Engineer: A tryptophan on a target helix sits against the strand of this 67-residue minibinder. The target is a thiamine phosphate synthase/TenI domain-containing protein from Prevotella sp. P2-180.

Target: MLVNRLFESGVDRVHIRKPGASSDEHRRLIEEIDSKWHERLSLHDCHELALEYGCGIHLNGRNPNPPSSTGEAPVVLSASCHSLTEVELRKQTCDYVFLSPVFDSISKQGYRSAFSAYDIRKAAQSGIIDSRVIALGGISLDNLELVNNMGFAGAAMLGEVWKNVTLFCRSLRQTHLGRTTATPWR

Starting binder: DLELIVVREFPDDEESRETNAEASELFWEMAAIAYELENGDGEDAAELRRRLEDLAERYQAVLRRRQ

Folding the sequences together gives this model.
Amino acid sequence: MLVNRLFESGVDRVHIRKPGASSDEHRRLIEEIDSKWHERLSLHDCHELALEYGCGIHLNGRNPNPPSSTGEAPVVLSASCHSLTEVELRKQTCDYVFLSPVFDSISKQGYRSAFSAYDIRKAAQSGIIDSRVIALGGISLDNLELVNNMGFAGAAMLGEVWKNVTLFCRSLRQTHLGRTTATPWR
Amino acid sequence: DLELIVVREFPDDEESRETNAEASELFWEMAAIAYELENGDGEDAAELRRRLEDLAERYQAVLRRRQ
Repeated sequence: MLVNRLFESGVDRVHIRKPGASSDEHRRLIEEIDSKWHERLSLHDCHELALEYGCGIHLNGRNPNPPSSTGEAPVVLSASCHSLTEVELRKQTCDYVFLSPVFDSISKQGYRSAFSAYDIRKAAQSGIIDSRVIALGGISLDNLELVNNMGFAGAAMLGEVWKNVTLFCRSLRQTHLGRTTATPWR
Repeated sequence: DLELIVVREFPDDEESRETNAEASELFWEMAAIAYELENGDGEDAAELRRRLEDLAERYQAVLRRRQ
């Protein structure tokens, strides 16, 4: 099971996003994942199912509000933010948020951010970007140190980078935050 | 169809927070000098390059301690 391998390789959390899939499809996927990892899962859809399995909930445009009918709180609540103003607001009710896109694309010709370097620096200095803010968008194992230096609490990477899962897991196990030799200009 | 977003958290213990803050300060200072070298009028380029080299050396020293 791919998700079990990701956790065994040092991934801290996995978000599951499959719009349009049934509750039964989501259930089958969760049950293939070792139950010890369920609290480190976050569901983007089928939020009541997340409550049933003790998973986190991620708010998005399709599901913008936490389930209110049960009164139960998820083990972790998170949301996507596309501006620093949104980060300030969403942090008040979420355990963490994604700020995206930090990089518009991964390219050897250069990075383009939806946010200026000045704005990110000021946000980190003022505490808008803090322990609850995870960077998303254009991030890979190659630029994790850059993301750390920008002041984010962590980095999120999209699933298409896992098309070669064995290589990704090997690379992840070899990535020691604080042992990287990457230069600041790469 | 199925998307997996993986999250990697950076170390957050007291020692890591101190070295991360030091690295971040050096990183942003180097970025500012690099921007000035590329977009400035070139008047202080030699001095800016010397400062950048000094900062880069200090930055690598922090990275080595960060383990």

Analyst: The structures and binding effects here all come from computational prediction, not laboratory measurement.

Engineer: Binder Asp1 only grazes the target, while Val6 contacts target Leu6, Val11, Met157 and Trp162. Is the D1G, V6P variant worse at binding than the start?

Analyst: No, they're predicted to be comparable, so the start remains the running best. Proline keeps the backbone bond to target Met157 and trades Leu6 and Trp162 for Val161 and Phe168, perhaps an even hydrophobic exchange.

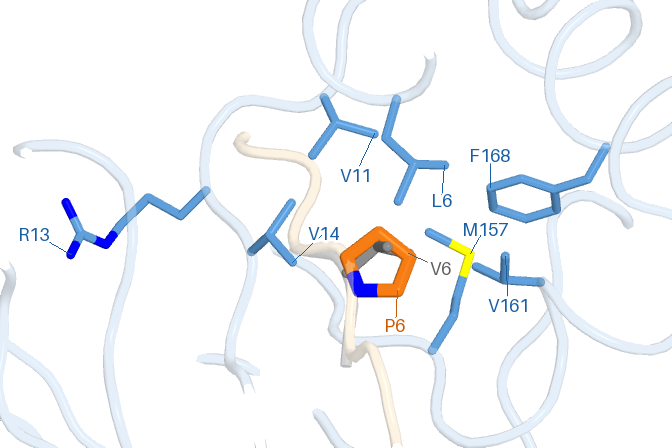
V6P, old side chain gray and new orange, with target Val11, Met157 and Phe168 in blue. Only one of the repeated predictions is pictured each time, with dashes for its possible hydrogen bonds; the text goes by what most predictions agree on, which may be fewer bonds.

Engineer: Binder Glu3 forms a salt bridge with target Arg17, and Glu9 lies near target Asp12. Rate E3Y with E9D.

Analyst: Harmful, the prediction says. The binder has no reliable placement, so new contacts are unknown. Tyrosine cannot form that bridge, a possible cause, but neither replacement is isolated.

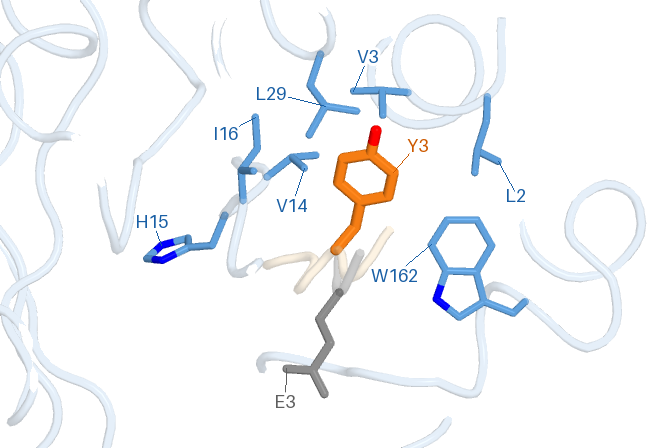
E3Y with target Val14, Ile16 and Trp162.

Engineer: Binder Arg8 touches target Leu172 and Leu177 and hydrogen-bonds to Thr175's backbone. Suppose R8I were present. Would binding be poorer?

Analyst: No, it's modelled as about equally good. Isoleucine retains both leucines and the backbone bond to target Ala155, and adds Val11, suggesting the charge is dispensable.

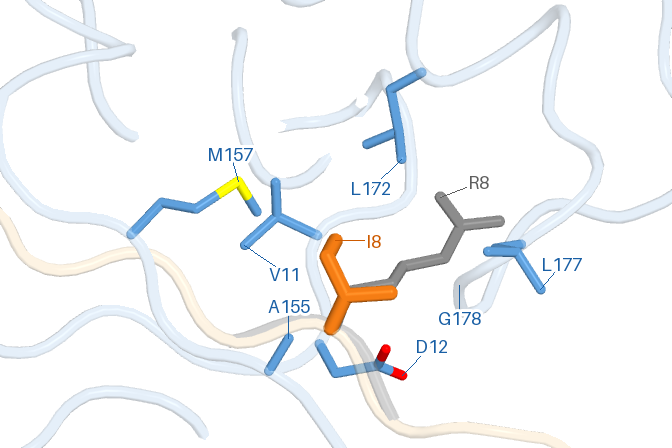
R8I with target Val11, Leu172 and Leu177.

Engineer: Binder Val7 rests on target Arg13 and Phe98. Does V7I, together with D1G, V6L and E9R, make a better binder?

Analyst: No, predicted binding is much the same. Binder Leu6 reaches target Val14, Val161 and Phe168, Ile7 adds target Tyr96, and Arg9 meets target Trp185. The extra contacts bring no evident benefit.

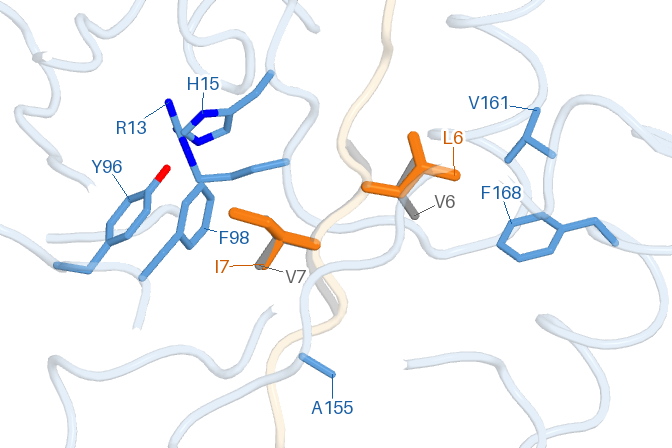
V6L and V7I with target Tyr96, Phe98 and Phe168.

Engineer: Again replacing the valine on target Phe98 and the glutamate by Asp12, is V7F with E9K an improvement or a regression?

Analyst: Neither; it's predicted on par. Phenylalanine exchanges target Phe98 for Tyr96 and Ile134. Lysine removes the like-charge pairing with Asp12, without a net gain.

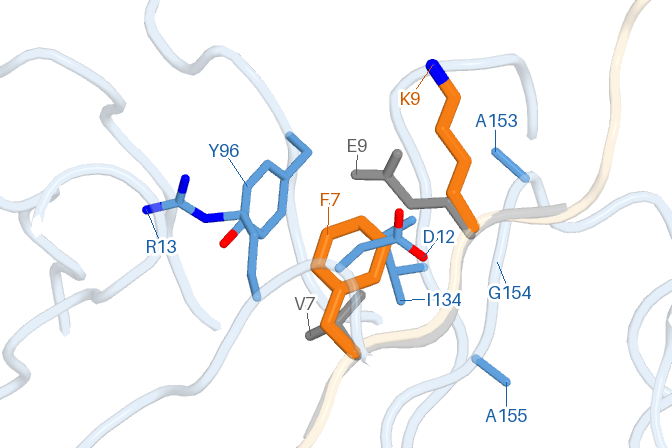
V7F and E9K with target Asp12, Tyr96 and Ile134.

Engineer: Binder Met30 leans on target Trp185, and Gln67 brushes target Arg179. Is the M30I, Q67V variant worse?

Analyst: No, they're computed as comparable, and the start still stands. Isoleucine loses steady contact and valine hardly touches, so Met30's contact seems to matter little here.

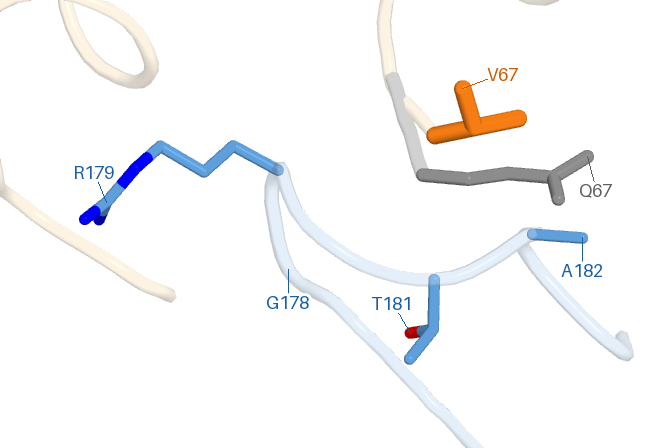
Q67V with target Gly178 and Arg179.

Engineer: Tyr59, on the binder's second helix, touches and hydrogen-bonds to target Asn149. Rate Y59W.

Analyst: Beneficial, by prediction, and it becomes the running best. Tryptophan keeps that bond and also covers target Glu145, Leu146 and Pro184. Its larger ring probably buries more surface while still offering a hydrogen-bond donor.

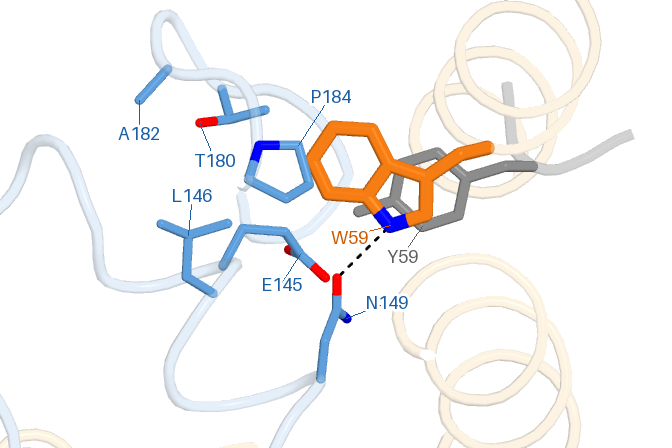
Y59W with target Glu145, Leu146, Asn149 and Pro184.

Engineer: Binder Leu4 nestles against target Leu2, Val3 and Trp162, and Gln67 now hydrogen-bonds to target Arg179. Suppose L4Q and Q67K were added. Would binding be poorer?

Analyst: Yes, far poorer in the model. Gln4 makes only a backbone bond to target Gly159, and Lys67 has no lasting contact. A polar amide in that greasy patch is the likelier cause, though the replacements come together.

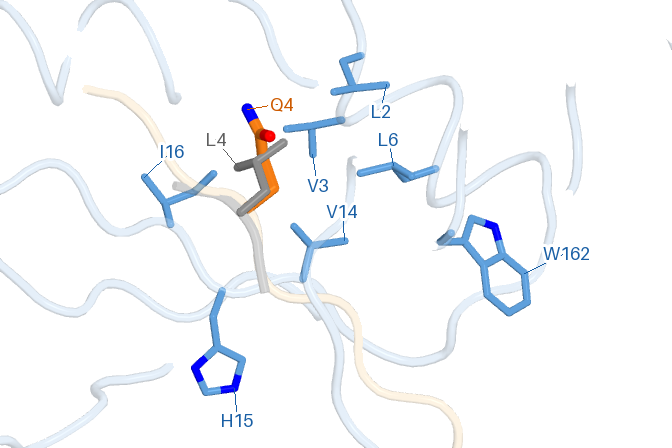
L4Q with target Leu2, Val3 and Trp162.

Engineer: Binder Arg8 still meets target Leu172 and Thr175, and Gln67 target Arg179. Does R8Q with Q67L make a better binder?

Analyst: No, a worse one is predicted. Gln8 hydrogen-bonds to target Asp12 and Arg179's backbone instead of Thr175, and Leu67 merely skims target His176. The lost bonds, or thinner packing along the strand, may outweigh the gains.

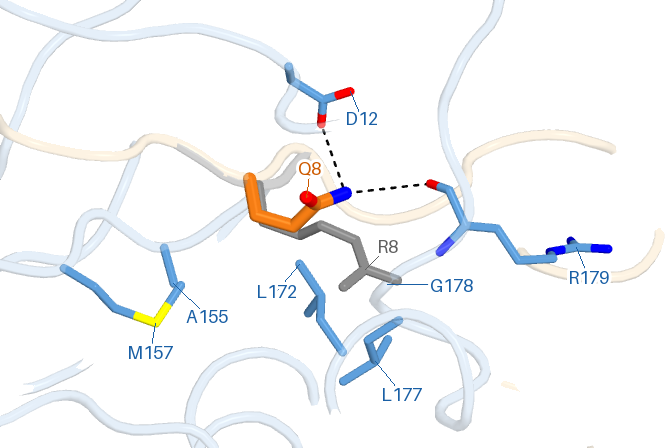
R8Q with target Asp12, Leu172 and Arg179.

Engineer: Binder Glu9 remains beside the negative target Asp12. Is E9R alone an improvement or a regression?

Analyst: Neither; computed binding is level, so it isn't kept. Arginine holds the backbone bond to Asp12 and reaches target Ser131's backbone. The repulsion apparently costs little.

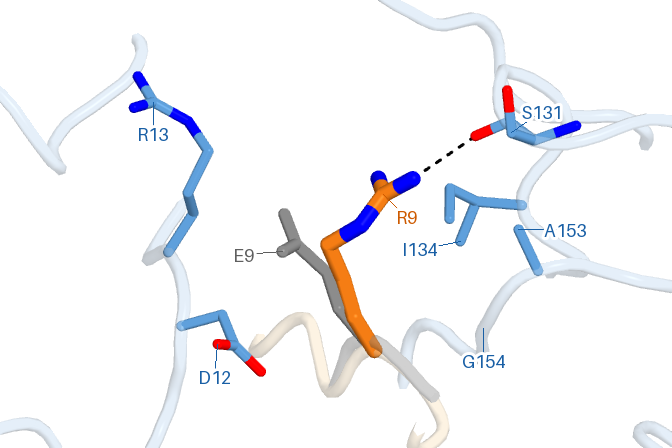
E9R with target Asp12 and Ser131.

Engineer: Binder Phe10, just past the strand, sits among target Leu144, Val147, Phe152 and Leu177, with Val7 on target Arg13 and Phe98. Is the V7L, F10H variant worse than the running best?

Analyst: Yes, it's predicted far worse, with no dependable bound arrangement. Polar histidine probably suits that hydrophobic pocket poorly, though leucine may contribute.

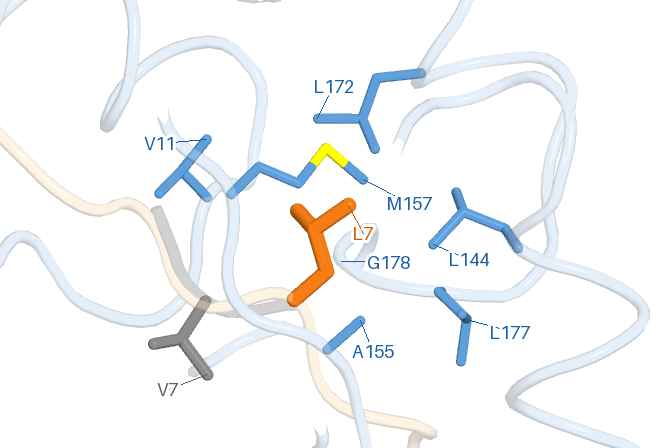
V7L with target Val11, Ala155 and Met157.

Engineer: Binder Ile5 contacts target His15, Phe98 and Leu158, while Phe27 covers target Leu146, Asn149, Met150 and Pro184. Rate I5T and F27A, plus L4I and R8M at the positions touching target Trp162 and Leu172.

Analyst: Very harmful, the model suggests. Ile4 touches only target Leu2, Thr5 keeps just its backbone bond, and Ala27 scarcely reaches, although Met8 still packs. Losing several hydrophobic contacts together is the likely reason.

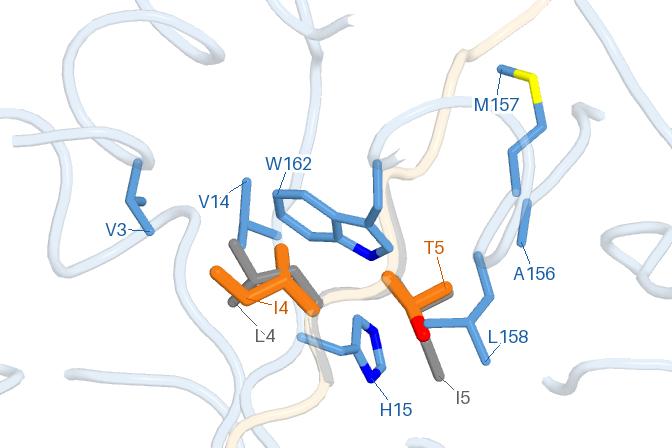
L4I and I5T with target His15, Leu158 and Trp162.

Engineer: Suppose L4F and F10W enlarged the binder residues against target Trp162 and Leu144. Would binding be poorer?

Analyst: Yes, it's expected to be poorer. Phe4 adds target Val14 and Ile16, and Trp10 hydrogen-bonds to target Asn148 and Phe152's backbone. Those contacts don't explain it, but losses along the strand hint at crowding.

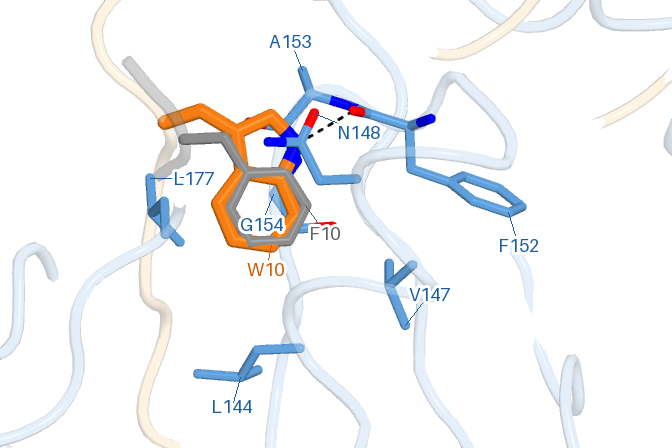
F10W with target Leu144, Asn148 and Phe152.

Engineer: Binder Glu9 touches target Asp12, Thr19 nothing steadily, Ala34 target Trp185, and Trp59 the target's Leu146 patch. Do E9F, T19Y, A34G and W59Y make a better binder?

Analyst: No, a worse one, as modelled. Phe9 packs widely, including on target Tyr96 and Trp185, but Tyr19 and Gly34 lack stable contacts and Tyr59 keeps only target Asn149. Undoing Y59W plausibly contributes, and glycine may loosen the helix.

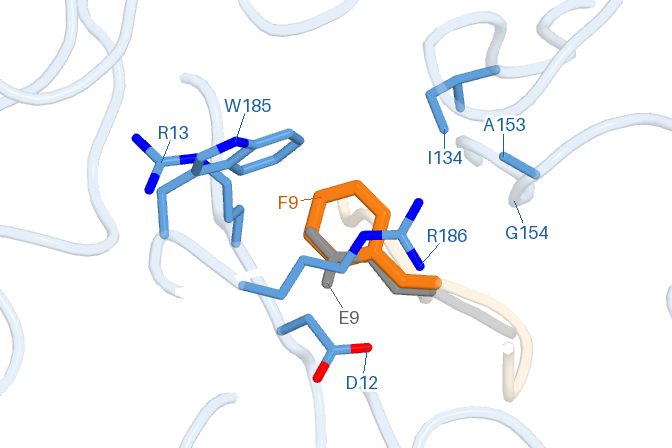
E9F with target Asp12, Ile134 and Trp185.

Engineer: Binder Val7 lies on target Arg13 and Phe98, and Leu63 on target Glu145 and Gly178. Is V7I with L63V an improvement or a regression?

Analyst: A predicted improvement, and both carry forward. Ile7 adds target Tyr96 and Ala156, Val63 retains target Glu145, and binder Glu53 gains a salt bridge to target Arg186. Fuller packing may help, but V7I also appears in a neutral variant, so credit is uncertain.

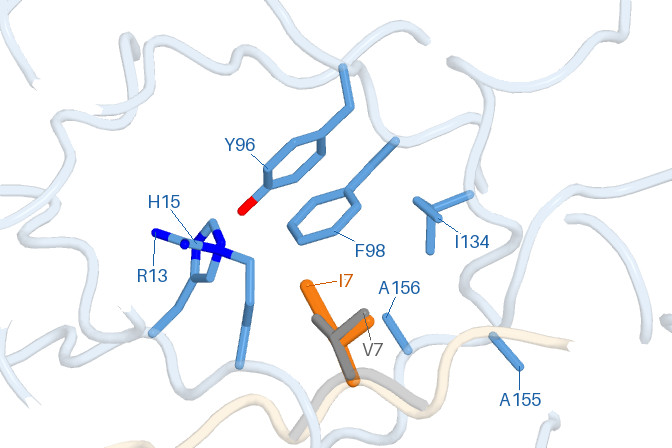
V7I with target Tyr96, Phe98 and Ala156.

Engineer: Binder Val6 now touches target Val11, Val161 and Phe168, and Glu9 target Asp12, while binder Asp1 and Glu18 hardly engage. Is the D1G, V6L, E9R, E18R variant worse?

Analyst: No, it's predicted better, and becomes the running best. Binder Leu6 trades target Val11 for Leu6 and Val14, Arg9 bonds to target Ser131, and Gly1 and Arg18 stay largely free. Better filling or reduced negative charge may help, though a similar earlier combination is neutral.

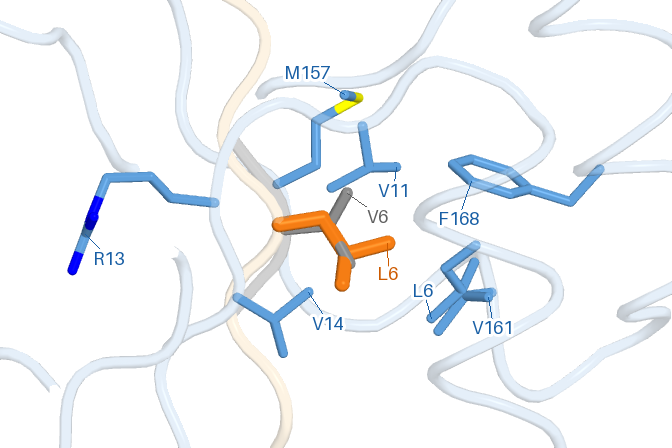
V6L with target Leu6, Val14, Val161 and Phe168.

Engineer: Binder Gly1 grazes target Arg17, Leu2 touches target Lys18 and Leu29, Glu3 pairs with that arginine, and Asn20 hydrogen-bonds to target Asn148 and Asn149. Rate G1T, L2D, E3W and N20Y together.

Analyst: Very harmful, by prediction, and no trustworthy placement emerges. Giving up a hydrophobic contact, a salt bridge and a hydrogen-bond network at once could explain it.

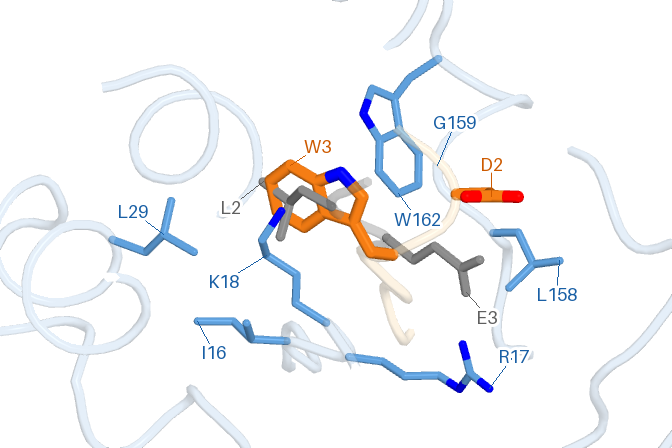
E3W and L2D with target Arg17, Lys18 and Leu29.

Engineer: Which design is best overall?

Analyst: The one carrying D1G, V6L, V7I, E9R, E18R, Y59W and L63V. It's predicted to bind far better than the start, with a confidently modelled interface.

Final binder: GLELILIRRFPDDEESRRTNAEASELFWEMAAIAYELENGDGEDAAELRRRLEDLAERWQAVVRRRQ

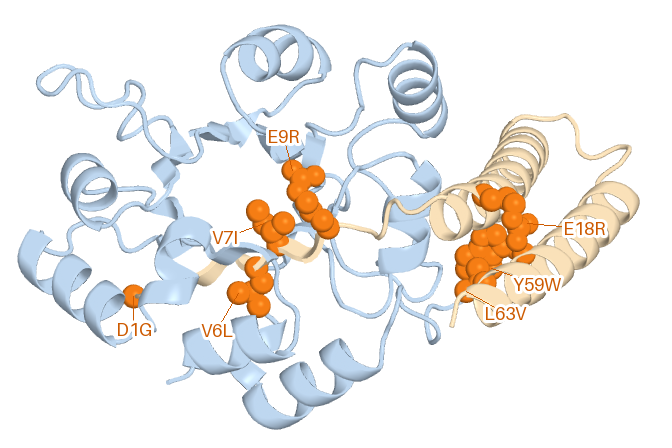
The final complex, target pale blue and binder pale orange, with changed side chains as orange spheres.

Engineer: What does this target want from a binder?

Analyst: The predictions favor a strand whose backbone pairs with the target along Asp12 to Arg17 on one side and Ala153 to Met157 on the other. On the binder, they favor glutamate at 3 for the salt bridge, aliphatic side chains at 4 through 7, and phenylalanine at 10. Positions 6 to 9 accept some variety.

On the binder's helices, aromatic Phe27 and Trp28 cover target Met150, Asn20 bonds to the target's two neighboring asparagines, and Glu53 and Arg66 form salt bridges. Tryptophan at 59 is the only predicted gain traced to a single replacement.

The predictions disfavor polar or bulkier residues at 4 and 10, aromatics at 3, and stripping the packing at 5 and 27, though each warning rests on combined replacements.